# A nanobody against the strand edge of a cupin domain

This site asks a binder to satisfy several kinds of chemistry at once. Its strands offer backbone groups for hydrogen bonding and nonpolar side chains to cover, while nearby acidic residues are costly to bury without a partner. The target is a cupin domain-containing protein from Myxococcia. All structures and binding effects here are computed, and none has been measured.

Target sequence: MADGGSDKPGESRGALGPIATKVLYEDERVRIWDQLIEPGETTGPHHHALPYALVTVEGAPLDVIPVEGFPMMHGSETLSVDLPDRTASVLEAGSYEDARNTGDRPYRAILVEFKQAAQADA

Starting nanobody: QVQLVESGGGLVQAGDSLTLSCAASGRTSIINNMGWFRQHPGKEREFVASIKLVFNIKYYADSVKGRFTISRDDVKNMVYLQMNSLKPEDTAVYYCAAGTSPIGWVLESKFDYWGQGTQVTVSS

In silico complex, binder last:
Amino acid sequence: MADGGSDKPGESRGALGPIATKVLYEDERVRIWDQLIEPGETTGPHHHALPYALVTVEGAPLDVIPVEGFPMMHGSETLSVDLPDRTASVLEAGSYEDARNTGDRPYRAILVEFKQAAQADA
Amino acid sequence: QVQLVESGGGLVQAGDSLTLSCAASGRTSIINNMGWFRQHPGKEREFVASIKLVFNIKYYADSVKGRFTISRDDVKNMVYLQMNSLKPEDTAVYYCAAGTSPIGWVLESKFDYWGQGTQVTVSS
């Protein structure tokens, strides 16, 4: 292992970052994110610990990329997604993934993480 | 119930194109996703492409990205797979599949209805 000197081995491999770009709003029920991915750029490796809604504002083709050493809920191989403008999806928690904009225009989305399962059965 | 019937398979040469069709019938109003899986000889079935019907969000396995295109005709309840630049490794039985869940659209376990399959053979 080449970790650059006298530091102990076991260096973190691709520390996980945030799921999107900037938190716009947060309370005990939800966390709402702005997401911008420029052409050719990635979100960076991240973990969706909460179920969430994905609302595309300006769509793009994305590659959803597995994070080495962690499971991706959508399979074990890179998945290409063609996201049109103004779409919405609800996605399950659990995935470890990266995402790259493979198109030629910026990708913009709003993500809404749901912090609470339904507590009352009505 | 939903029934799915594939058509359009056949024997082609490497580099050729082929279009697969999937006709859905029955209670098609409950379908949220349609897609294509394929099974190579002796292998488990693998994801190829899918489409969420409400917004036409399209998903592709990395191995077919840029060569295959999924599309639909909701008037005819048809989903198509346009396969371009075919390679011998695309040889497989191709299955149309449909799911009722709005979530989880590439995993085989999220598709509830399946066609009988159509053979695609790509010779070198």

Numbering runs sequentially along each chain, without an antibody scheme. Changes are always in the binder, and each candidate is built on and compared with the current lead, initially the starting nanobody.

At the start, the backbones of binder Lys58, Tyr60 and Asp62 hydrogen-bond to those of target Asp82, Ser80 and Thr78. Binder Phe47, Phe55, Ile57 and Tyr59 cover the neighbouring strand surface, CDR3 reaches target His74, Leu79, Leu91 and Glu92, and binder Lys65 forms a salt bridge with target Asp63.

## CDR2 against the strands

Ile57Asp + Tyr59Phe is predicted to diminish binding sharply. In the current lead, Ile57 rests on target Leu83 and Thr87, and Tyr59 on target Leu79 and Val81, but the candidate cannot be placed with confidence. A carboxylate on nonpolar surface is a plausible cause, though the lost tyrosine hydroxyl may also matter.

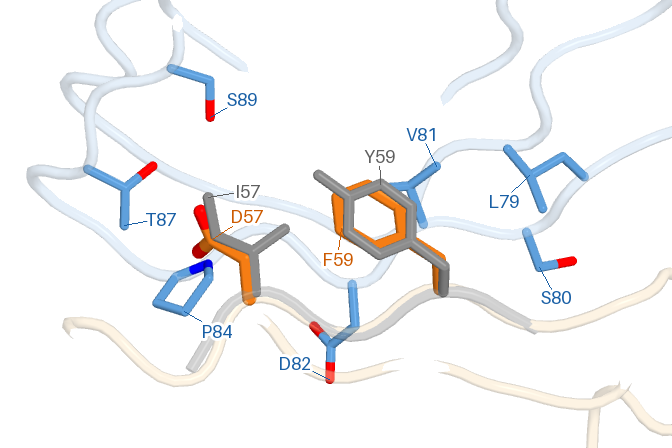
Ile57Asp + Tyr59Phe laid onto the earlier pose near target Leu79, Val81 and Thr87, with old side chains gray, new ones orange and target residues blue. Throughout, dashed lines are the polar contacts of just the one model drawn; some don't hold up in repeat predictions, and the text doesn't count them.

Phe55Met leaves computed binding about the same. Methionine lies against target Thr87 and Ala88 just as phenylalanine does, suggesting that this contact needs no aromatic ring. Phe55 stays.

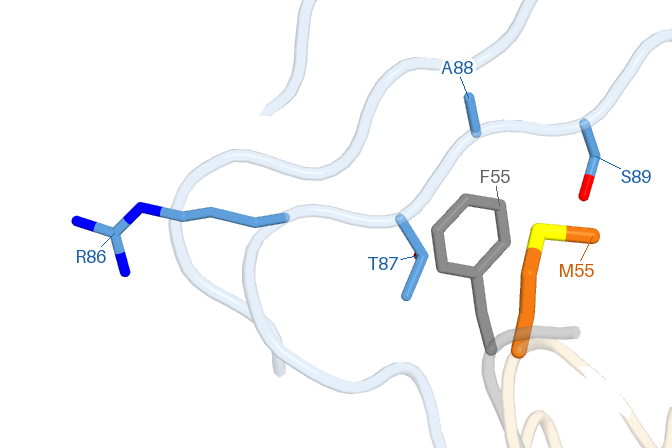
Phe55Met beside target Thr87 and Ala88.

With Tyr59Gln + Lys110Asp, predicted binding is far weaker, and no reliable pose emerges. Glutamine puts a polar amide where the ring covers target Leu79 and Val81. Aspartate replaces the lysine that forms a salt bridge with target Glu92, potentially turning attraction into repulsion. Either could be responsible.

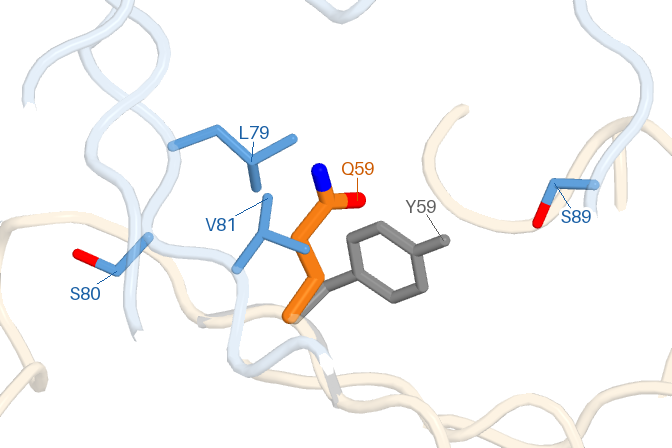
Tyr59Gln laid onto the earlier pose beside target Leu79 and Val81.

Tyr59Asn alone sends computed binding steeply down. The position of the binder again becomes uncertain, this time from a single change. A short, polar side chain probably cannot replace the cover that tyrosine gives target Leu79 and Val81.

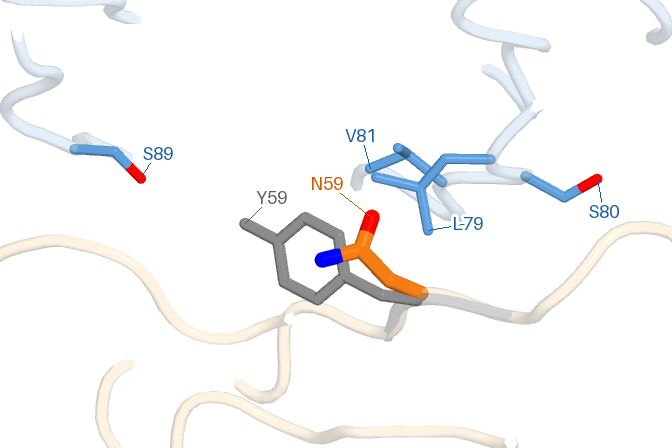
Tyr59Asn laid onto the earlier pose beside target Leu79 and Val81.

## The CDR2 turn and CDR3

For Asn56Val + Val106Tyr, predicted binding is weaker. In the current lead, Asn56 only grazes target Asp82 and Pro84, while Val106 sits against target His74 and Leu79. The candidate has no dependable pose. Tyrosine may be too bulky there, or the branched valine may strain the CDR2 turn.

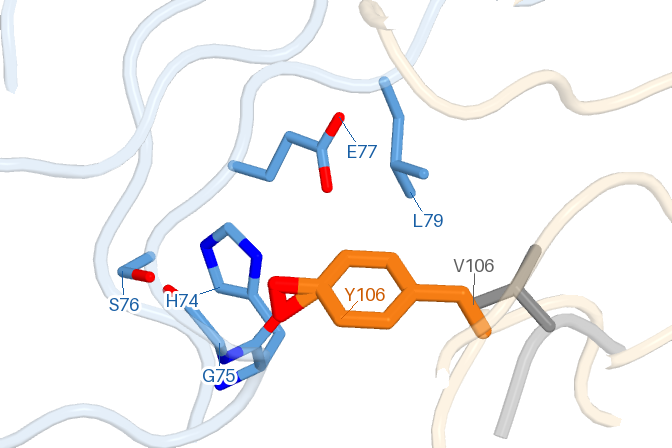
Val106Tyr near target His74 and Leu79.

Phe55Val is predicted to boost binding. Valine keeps the contact with target Thr87 but gives up Ala88, and binder Lys52 loses its hydrogen bond to target Ser89. These losses do not explain the gain, although a compact side chain may let the loop settle more comfortably. This candidate becomes the current lead.

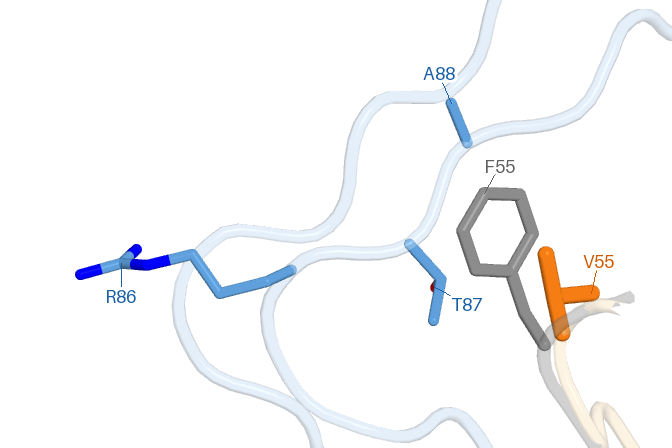
Phe55Val beside target Thr87 and Ala88.

Ile103Leu makes little difference to predicted binding. Isoleucine touches target Val90 and Glu92 in the current lead, whereas leucine retains only Glu92. The Val90 contact therefore seems dispensable, but the change is not carried forward.

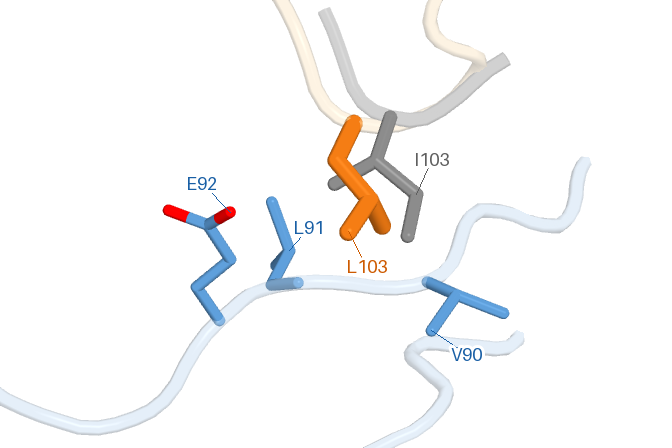
Ile103Leu beside target Val90, Leu91 and Glu92.

## The patch around target Leu79, Val81 and Leu83

Computed binding holds roughly steady with Tyr59Met. Methionine keeps target Val81 but lets go of Leu79, and binder Leu107 loses its contact with target His74. Set against asparagine, this suggests that a long nonpolar side chain can stand in for the ring. The current lead keeps Tyr59.

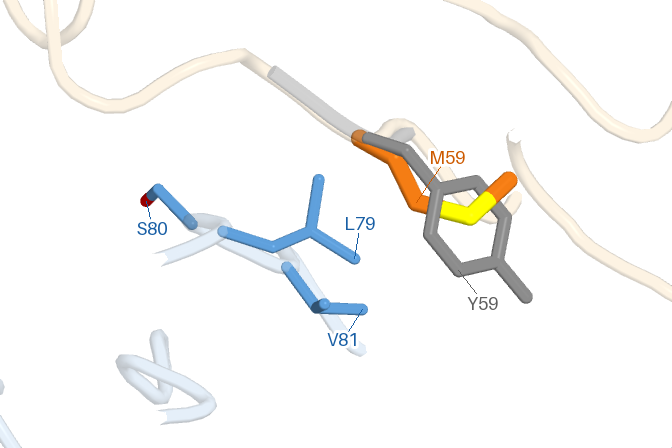
Tyr59Met beside target Leu79 and Val81.

Ile57Val + Tyr59Leu makes predicted binding much weaker. Yet valine still meets target Leu83, leucine still meets target Leu79 and Val81, and binder Trp105 gains a contact with target Met73. The contacts do not account for the drop, and neither change is tested alone. Nonpolar character at both positions is evidently no guarantee of a good fit.

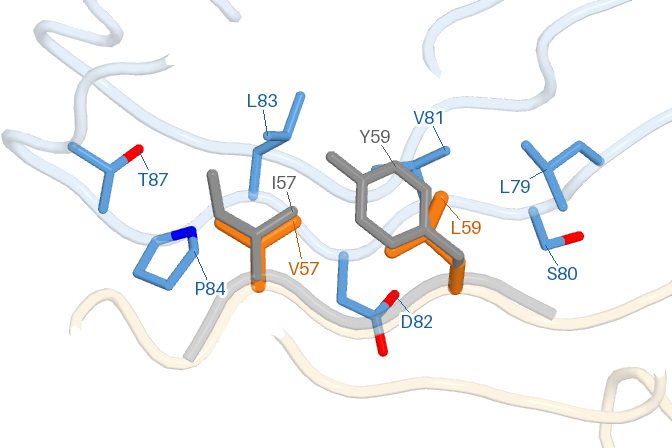
Ile57Val + Tyr59Leu near target Leu79, Val81 and Leu83.

## The loops flanking the strand contacts

Trp105Val has no appreciable effect on computed binding. Tryptophan leans on target His74 and Leu91, while valine makes no lasting contact with the target. Despite its size, the indole appears to contribute little overall. Trp105 remains in the current lead.

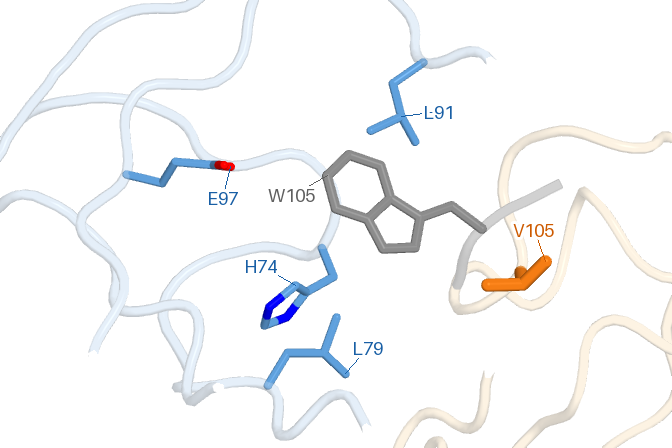
Trp105Val near target His74 and Leu91.

With Asn56Gly, computed binding goes up. Both residues merely brush target Asp82 and Pro84, so the contacts offer no explanation. Glycine can adopt backbone angles that are difficult for other residues, which may ease the CDR2 turn. The change joins Phe55Val in the current lead.

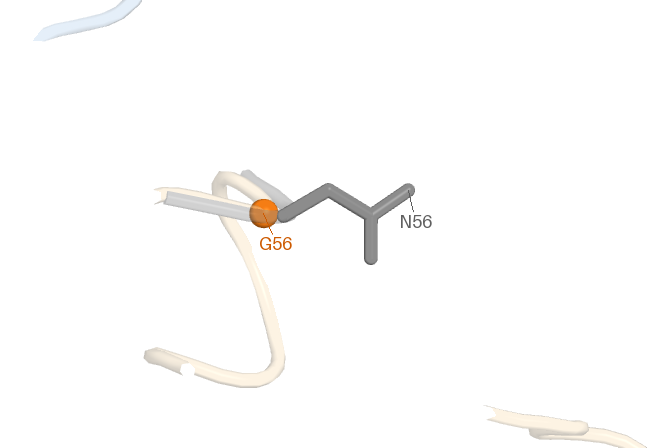
Asn56Gly, with no target residue close enough to be drawn.

Predicted binding is stronger with Val54Arg + Lys110Tyr. Neither residue at position 54 engages the target steadily. Lys110, by now only in glancing contact with target Glu92, gives way to a tyrosine that hydrogen-bonds to it. That bond is a plausible source of the gain, but arginine could also help through longer-range attraction to this acidic target. Both changes are carried forward.

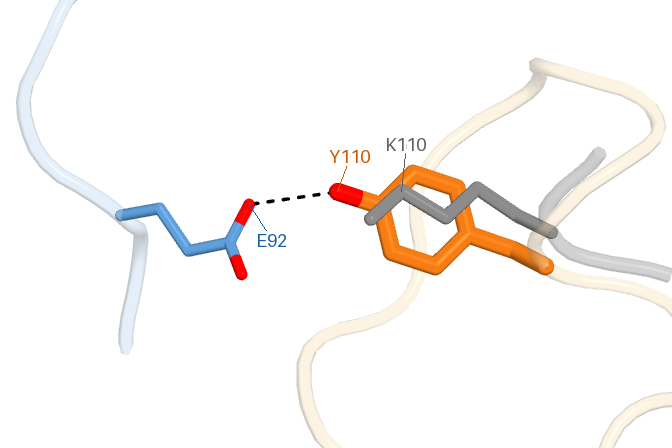
Lys110Tyr beside target Glu92.

Leu107Gly leaves predicted binding essentially unchanged. Leucine rests against target His74, which glycine hardly reaches. As with Trp105, this part of the CDR3 contact seems expendable when removed on its own. Leu107 is retained.

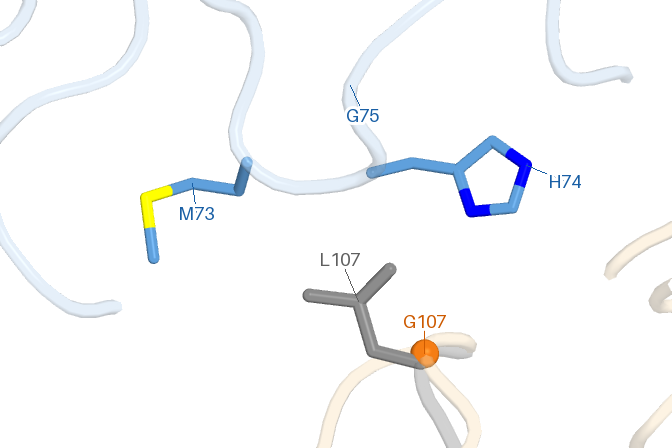
Leu107Gly near target Met73, His74 and Gly75.

## CDR1 and the near side of CDR2

After Asn32Tyr + Asn33Glu, computed binding is much as before. Neither CDR1 position holds a contact with the target, before or after the change. Binder Ile103 picks up target Leu91 without evident benefit, and the current lead stands.

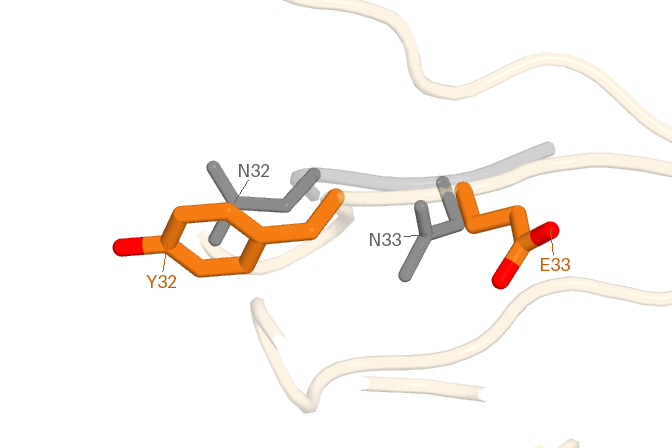
Asn32Tyr + Asn33Glu, with no target residue close enough to be drawn.

Leu53Val is likewise predicted to be about neutral. Neither side chain has a persistent partner on the target, so shortening it probably disturbs little at the interface. The change is not kept.

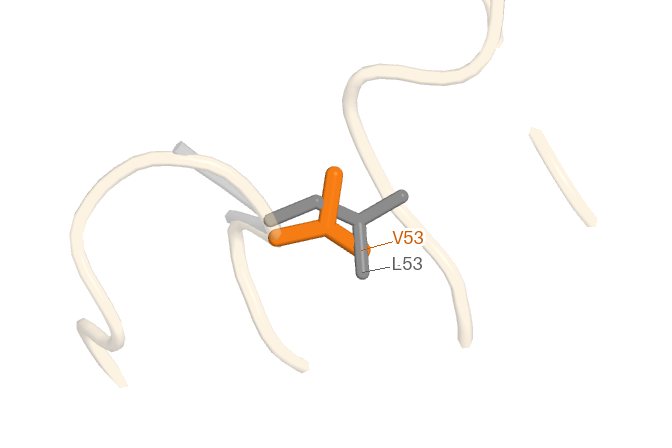
Leu53Val, with no target residue close enough to be drawn.

## Side chains facing target His74 and Asp82

Val106Trp is predicted to diminish binding. Tryptophan touches the same target residues as valine, His74 and Leu79, so its bulk brings no new partner. Crowding is a reasonable inference and would also fit the earlier candidate containing Tyr106. Val106 stays.

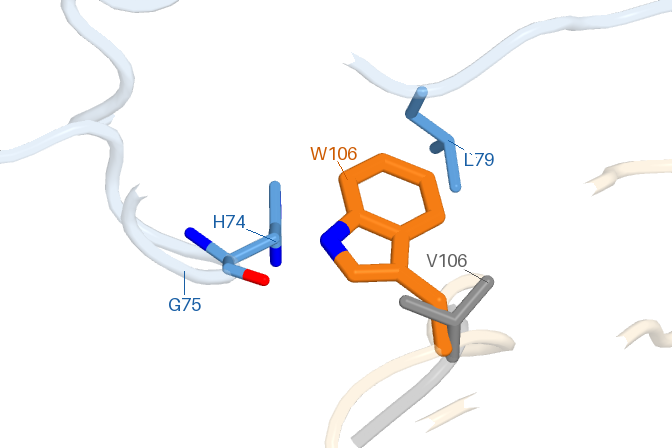
Val106Trp beside target His74 and Leu79.

Computed binding goes down with Lys58His. The backbone hydrogen bond to target Asp82 survives, so that contact does not explain the loss. Histidine is mostly uncharged near neutral pH and may forgo a looser attraction between lysine and the aspartate. The current lead keeps Lys58.

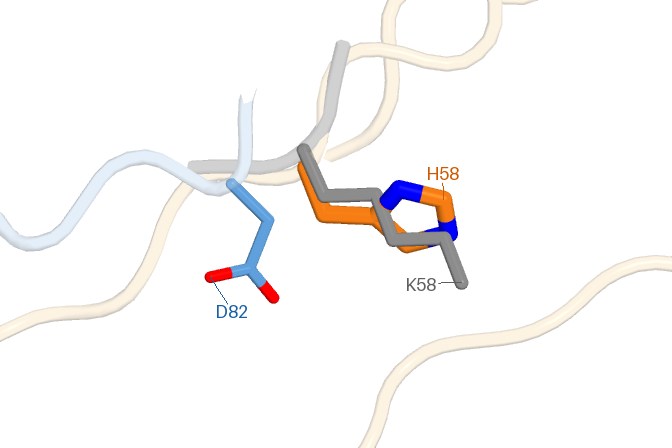
Lys58His beside target Asp82.

## What this target wants from a binder

The best design overall carries Val54Arg + Phe55Val + Asn56Gly + Lys110Tyr. Its predicted binding is far stronger than that of the starting nanobody, and its interface is modelled with confidence.

Final nanobody: QVQLVESGGGLVQAGDSLTLSCAASGRTSIINNMGWFRQHPGKEREFVASIKLRVGIKYYADSVKGRFTISRDDVKNMVYLQMNSLKPEDTAVYYCAAGTSPIGWVLESYFDYWGQGTQVTVSS

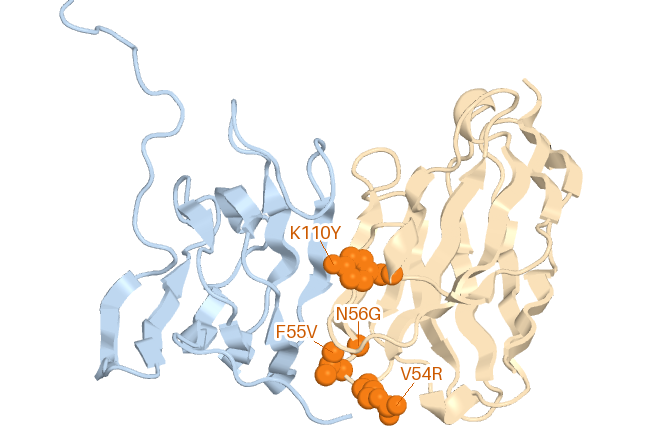
The whole final complex, with the target pale blue, the binder pale orange and side chains that differ from the start as orange spheres.

The predictions favor a binder that pairs with the target's strand, through backbone hydrogen bonds from Lys58 and Tyr60 to target Asp82 and Ser80. Beside these, they favor nonpolar cover: Tyr59 over target Leu79 and Val81, with methionine a tolerated substitute, and Ile57 on target Leu83. Binder Phe47 on target Leu79, Asp62 on target Thr78 and the salt bridge from Lys65 to target Asp63 are present at both start and finish, but are never varied.

In CDR2, the predictions prefer a compact Val55 against target Thr87, glycine at 56 and lysine over histidine at 58. In CDR3, they favor a small nonpolar Val106 against target His74 and Leu79, and Tyr110 hydrogen-bonded to target Glu92, though its benefit is seen only together with Arg54. Binder positions 32, 33, 53, 103, 105 and 107 tolerate the changes tried.

The computed results argue against a short polar residue at binder position 59 and a bulky aromatic at 106. Aspartate at 57 or 110, and the pairing of Val57 with Leu59, also warrant caution, though that evidence comes only from combined changes.